# Side-chain swaps in a nanobody against TsaE

The target is TsaE from a Dadabacteria bacterium, a protein involved in making the tRNA modification threonylcarbamoyladenosine.

Target sequence: MEHGFLLEVGKPEETMLCGEIMGKLIPRGSIVGLTGDLGAGKTVFAKGLARGLGIEEEPNSPTFVIMSCYEGSVPLFHFDVYRLSGGAEFEDTGYEEFFYGDGISVVEWADKIRDVLPANAVIIDIQSPPQGAEESRTIKVTGEGQWLLSFKNTAEQALLASKR

Starting nanobody (VHH, 113 residues): DVQLQASGGGSVQAGGSLRLSCVASQNILNFMFMGWYRQVPGSQRERVALIAPSITMYAGSVEGRFTISRDNAKNSIYLQMNNLKPEDSAVYYCRAAALRSYWGQGTQVTVSS

Here is the predicted structure of the unmutated complex.
């Protein structure tokens, strides 16, 4: 069953916290698509996800290739598709070797390759709210599975505690 | 542009070994991954083995028998193929992937009963 919900964060540390909670709950083989403007917090979320998977190495965007791999409790495949014109260009990269394995794939700028994303991908859209503080963001989560409800509840509790 | 030069194919008896080599025309650290694929006439290419900086992956049919490796100084990857079986007979291709995939020319492996 598909779920959709919003999380509100006030600072980058809370964006990272959401990523970390997701990394602890996300099933093997999941694909996470990150969308939002430059500076919205996509890479911050991805760093959180890596921490939740037990990866101590900090993910960085590659300057030439579109993916980096990291070893944690499961492998993390960090894609940045900013340089691509769309899904057609992505299809020849060999991405299927990673999307359909047992690791976790996280894709920054995932809206550029929507047509290649499987229907069960979790979409994380990070936006600045129109009337919020400068560092405030909304994180819209769309996806499937019971684990995502557990993520929602855990993240909401953690964000409440963070504000105290 | 990237050129890939594959070599090392040949004929062997079942149970034998071969080592394939693939040399790239540029620094292989710039690729997302490299790998070996094989194709029997009338079938699609299938992945045999893949190597990236932090991971190797193998097709189930070759796991434990084949080993992919990399020599960054020589801009090369290798496929050590042990305990070969007739079903391993195919044309083997190397692949290097970045913003697009580059493919080498094939090298034939023939395993006789």
């Amino acid at each position: 069953m598909e779920h959709g919900f919003l999380l509100e964060v006030g600072k980058p540390e809370e964006t990272m916290l959401c990523g970390e909670i997701m990394g602890k709950l996300i099933p093997r083989g999941s694909i996470v698509g990150l969308t939002g403007d430059l500076g919205a917090g996509k890479t911050v979320f991805a760093k959180g996800l890596a921490r939740g998977l037990g990866i101590e190495e900090e993910p960085n965007s590659p300057t030439f290739v579109i993916m980096s791999c990291y070893e944690g409790s499961v492998p993390l495949f960090h894609f940045d598709v900013y340089r691509l014109s769309g899904g057609a260009e992505f299809e020849d990269t060999g991405y299927e070797e990673f999307f359909y394995g047992d690791g976790i794939s996280v894709v920054e700028w995932a809206d550029k390759i929507r047509d290649v994303l499987p229907a069960n991908a979790v979409i994380i859209d990070i936006q600045s709210p129109p009337q919020g503080a400068e560092e405030s963001r909304t994180i819209k989560v769309t996806g499937e599975g019971q684990w995502l409800l557990s993520f929602k509840n855990t993240a909401e509790q953690a964000l409440l505690a963070s504000k105290r | 542009d990237v050129q890939l030069q594959a070599s090392g194919g040949g004929s062997v008896q079942a149970g034998g070994s071969l080592r394939l080599s693939c040399v790239a025309s540029q620094n292989i650290l710039n690729f997302m991954f490299m790998g070996w694929y094989r194709q029997v006439p009338g079938s699609q290419r299938e992945r045999v083995a893949l190597i990236a900086p932090s991971i190797t992956m193998y097709a189930g049919s070759v796991e434990g028998r084949f080993t992919i490796s990399r020599d960054n100084a020589k801009n090369s990857i290798y496929l050590q193929m042990n305990n070969l079986k007739p079903e391993d007979s195919a044309v083997y291709y190397c692949r290097a992937a970045a913003l697009r995939s580059y493919w080498g020319q094939g090298t034939q492996v023939t395993v006789s009963s």

The target site combines a largely hydrophobic loop and strand, F64 to C69, with a helical region where acidic D92, E96 and E97 lie beside F98. Numbering is sequential along each chain, not by an antibody scheme. All structures and binding effects here are computed predictions, not experimental measurements.

Initially, binder M32 rests against target V65, I66, M67 and T93, while binder F33, L50 and M57 gather around target F98. Framework residues Y37 and R47 form a hydrogen bond and a salt bridge, respectively, with target E97. Each variant is compared with the parent sequence, the best design up to that point.

## R95K+A98W+R100Y

R95K+A98W+R100Y underperforms in silico. All three original CDR3 residues touch the target lightly, A98 near target F64 to I66 and both arginines near target D92. The variant cannot be placed reliably, leaving each swap's contribution unclear.

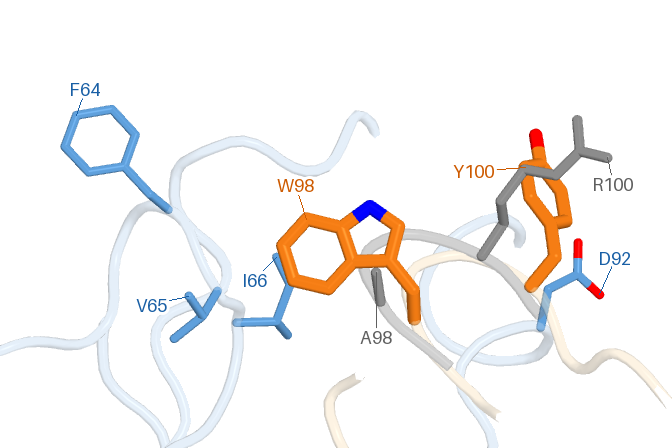
A98W+R100Y near target F64, V65, I66 and D92, with old side chains gray, new ones orange and target residues blue. These views use one predicted model apiece and draw its polar contacts as dashes; the text goes by what most predictions agree on, which may be fewer bonds.

## R95K

With R95K alone, computed binding goes down. Binder R95 skirts target D92, E96 and E97, and the lysine variant has no dependable bound model. Since the charge is retained, arginine's reach or its broad guanidinium group may matter.

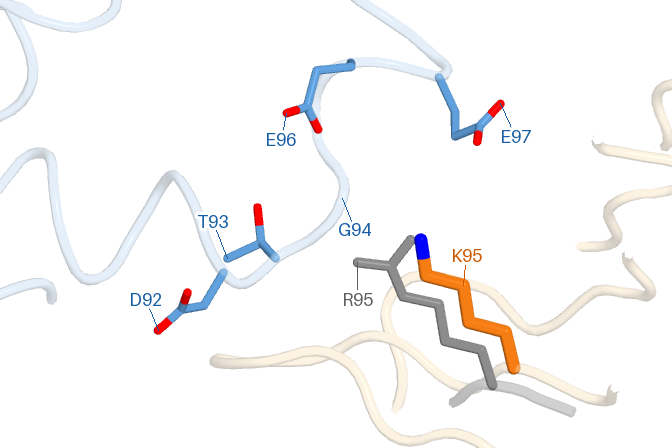
R95K with target D92, T93, G94, E96 and E97.

## N30L+F31A+M32E

The predicted effect of N30L+F31A+M32E is negative. In the parent's CDR1, N30 lies against target F64, F31 grazes target V65, and M32 covers the adjoining hydrophobic stretch. The new contacts are uncertain. A carboxylate on that nonpolar surface is a plausible cost, but M32E is not tested alone.

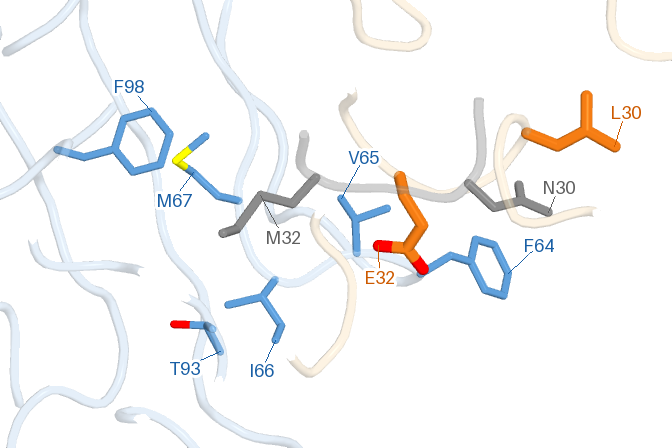
N30L+M32E with target F64 to M67, T93 and F98.

## S54K

S54K gives a predicted gain and enters the parent sequence. This CDR2 position trades a hydrogen bond to the backbone of target C69 for a salt bridge with target E57. The longer, positive side chain probably helps by reaching an acid that serine cannot.

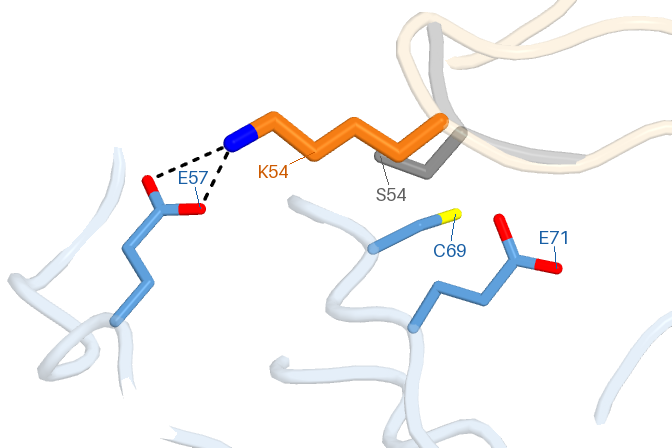
S54K with target E57, C69 and E71.

## A52I

A52I is predicted to be tolerated, with essentially no change, and is not kept. In CDR2, alanine only brushes target C69, whereas isoleucine sits against target C69 and F98. Binder I55 also gains contact with target E71. There seems to be room here, but the added packing brings no evident benefit.

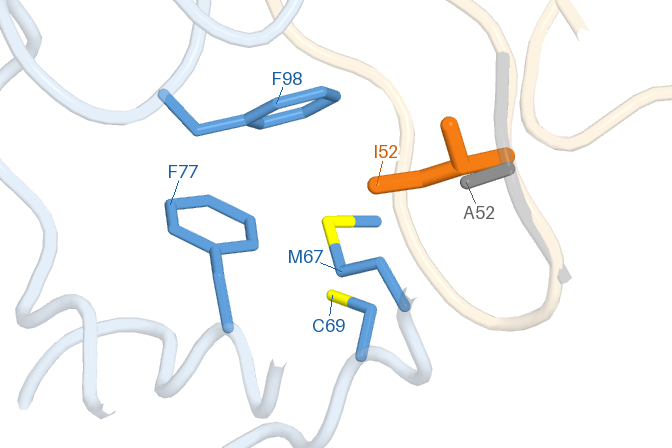
A52I with target M67, C69, F77 and F98.

## F33I+L50R+R95N

For F33I+L50R+R95N, computed binding goes down sharply. In the parent sequence, binder F33 and L50 both meet target F98, and binder R95 now forms salt bridges with target E96 and E97. No reliable complex emerges, possibly because hydrophobic packing and charge pairing are disturbed together.

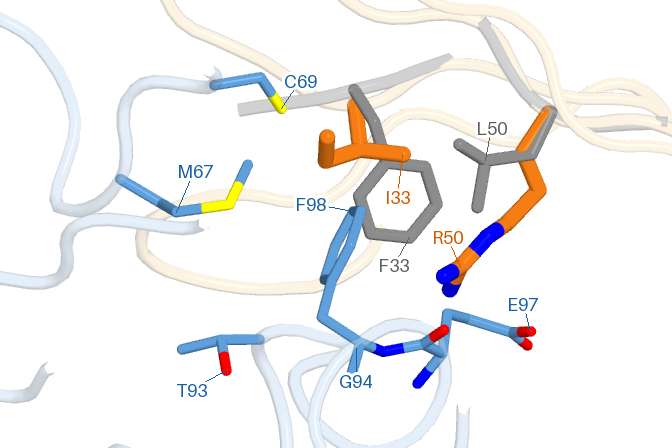
F33I+L50R, laid onto the parent's pose, with target G94, E97 and F98.

## F31L+L50F+S101L

F31L+L50F+S101L produces a large predicted loss. Beforehand, binder F31 grazes target V65, binder L50 lies against target E97 and F98, and S101 in CDR3 hydrogen-bonds to the backbone of target D92. The variant's placement is uncertain. Crowding at position 50 or removal of the serine hydroxyl could contribute.

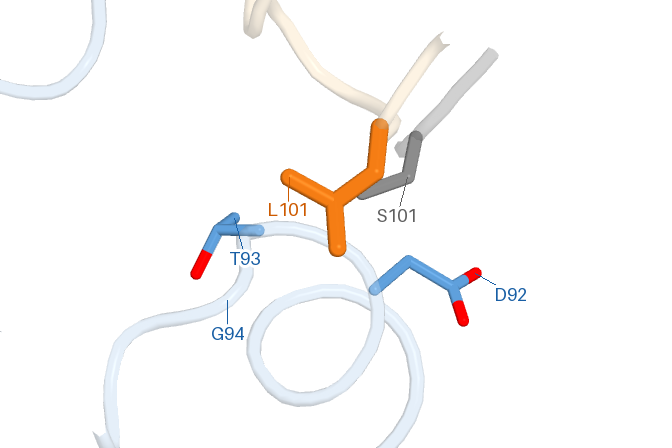
S101L with target D92, T93 and G94.

## P53Q

P53Q outperforms the parent sequence in silico and is carried forward. The CDR2 proline has no lasting target contact, while glutamine hydrogen-bonds to the backbone of target C69. Binder A52 also settles against target F98, and binder I55 against target E71. The amide may fasten the loop to the target strand, helping its neighbours pack.

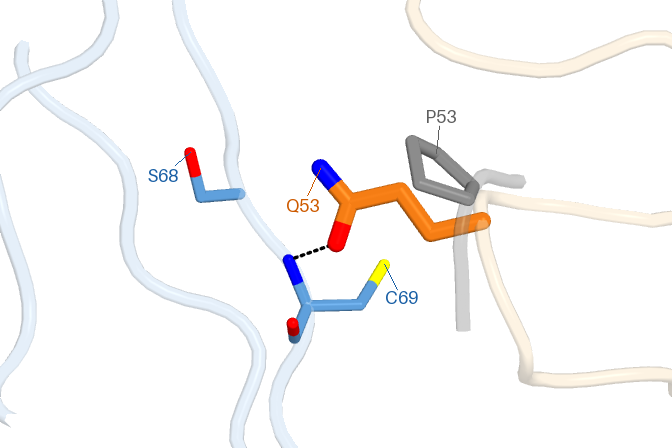
P53Q with target S68 and C69.

## Q53K+I55W+R95I

Q53K+I55W+R95I is predicted to be severely damaging. It removes the new amide and the arginine that pairs with target E96 and E97, and puts a bulky ring where binder I55 fits against target C69, E71 and F77. Without a trustworthy bound model, any of these could be responsible.

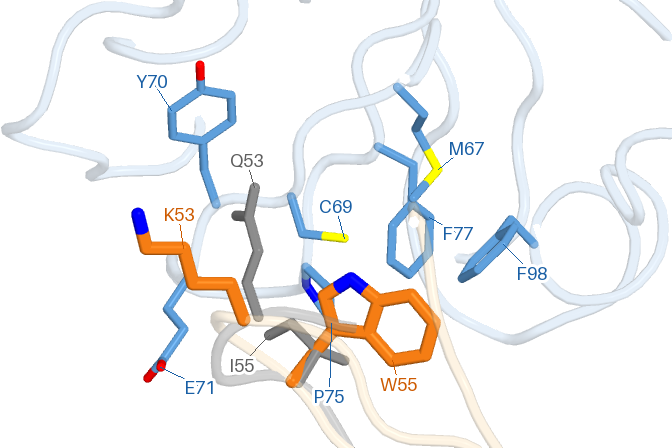
Q53K+I55W, laid onto the parent's pose, with target C69, E71, P75 and F77.

## F33A

The predicted effect of F33A is strongly negative. The CDR1 phenylalanine spans target G94, E97 and F98, whereas alanine reaches only the last of these. The ring apparently fills space that a methyl group cannot.

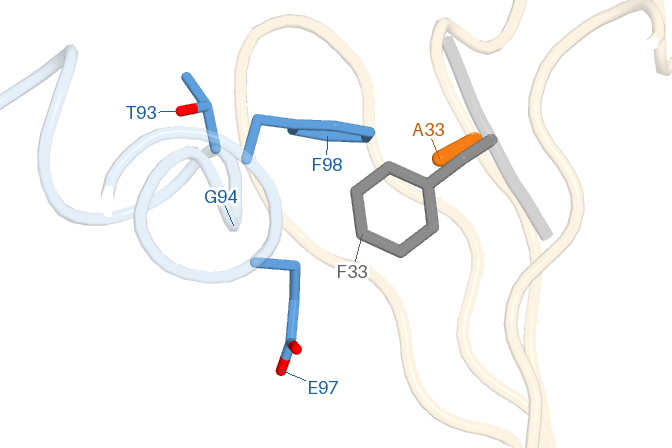
F33A with target T93, G94, E97 and F98.

## F33S

F33S brings a predicted loss. Serine keeps only a faint contact with target F98, and binder R95 loses its salt bridge to target E97, suggesting that the ring also supports nearby polar contacts. The contacts do not explain why serine costs less than alanine.

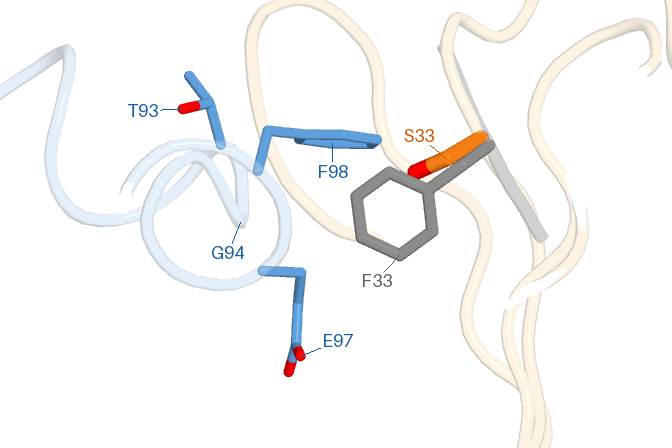
F33S with target T93, G94, E97 and F98.

## N30T+M57L+R100K

With N30T+M57L+R100K, computed binding goes up, and all three swaps join the parent sequence. In CDR2, L57 rests on target F98 as methionine does. Binder T30 stays peripheral, near target F64 and V65, as does binder K100 near target D92. These nearly unchanged contacts neither explain the gain nor single out one swap.

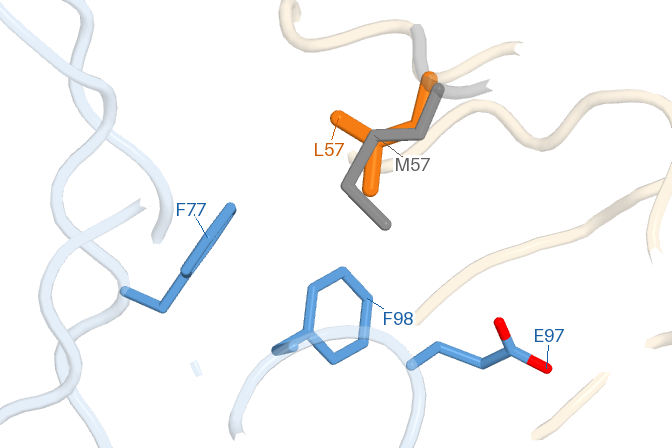
M57L with target F77, E97 and F98.

## F33N

F33N underperforms by a wide margin in silico. A small polar amide replaces the ring lying across target G94, E97 and F98, and no convincing complex is found. As with alanine and serine, the likely cause is lost hydrophobic bulk.

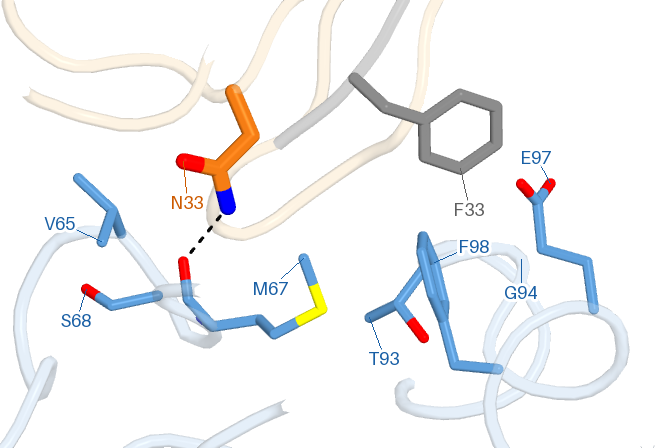
F33N with target M67, G94, E97 and F98.

## T30I+L50P+R95E

A large predicted loss follows T30I+L50P+R95E, with the bound arrangement unresolved. Binder T30 is marginal to the interface, but proline could distort the strand where binder L50 meets target E97 and F98. Glutamate at binder position 95 would probably repel target E96 and E97. These effects cannot be separated.

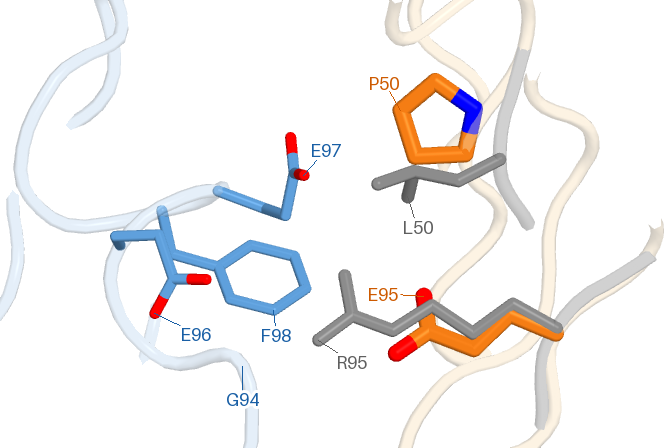
L50P+R95E, laid onto the parent's pose, with target G94, E96, E97 and F98.

## L29Q+A52S+L99G

L29Q+A52S+L99G is predicted to be highly damaging. Binder position 29 loses its light touch on target V65, position 52 leaves target F98, and position 99 no longer grazes target L84, E89 or D92. Although binder K100 gains packing with target D92, binder Q53 loses its contact with target S68 and its hydrogen bonds to the M67 and C69 backbone. A shift in CDR2 may contribute, but no swap is isolated.

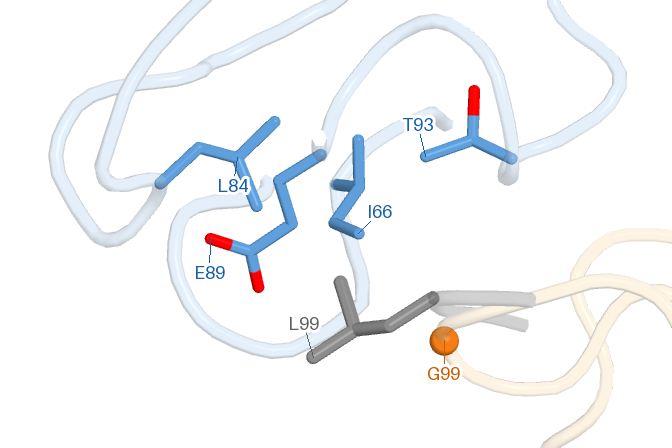
L99G with target I66, L84, E89 and T93.

## N30T+P53Q+S54K+M57L+R100K

The best design overall carries these five swaps. It far outperforms the starting nanobody in silico, and its interface is modelled with confidence.

Final sequence: DVQLQASGGGSVQAGGSLRLSCVASQNILTFMFMGWYRQVPGSQRERVALIAQKITLYAGSVEGRFTISRDNAKNSIYLQMNNLKPEDSAVYYCRAAALKSYWGQGTQVTVSS

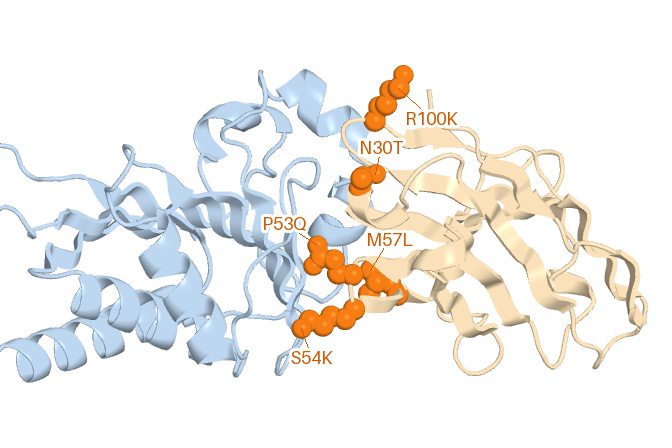
The final complex, with the target pale blue, the binder pale orange and side chains that differ from the start as orange spheres.

## What the target wants from a binder

The predictions favor a hydrophobic cluster around target F98, built from binder M32, F33, L50, A52 and L57. The evidence is clearest for a large ring at position 33, while position 52 accepts alanine or isoleucine. Alongside, binder Y37, R47 and R95 engage target E97, with R95 also pairing with target E96.

Along the target strand, the models favor glutamine at binder position 53 for backbone hydrogen bonds, with nonpolar I55 nearby. Lysine is preferred to serine at position 54, although its salt bridge is not among the final design's main contacts. In CDR3, S101 retains a backbone hydrogen bond to target D92.

The predictions argue against small or polar residues at binder position 33 and against replacing R95, even with lysine. Charge at position 32 and replacements of L50 also look unfavorable, though that evidence comes only from combined swaps.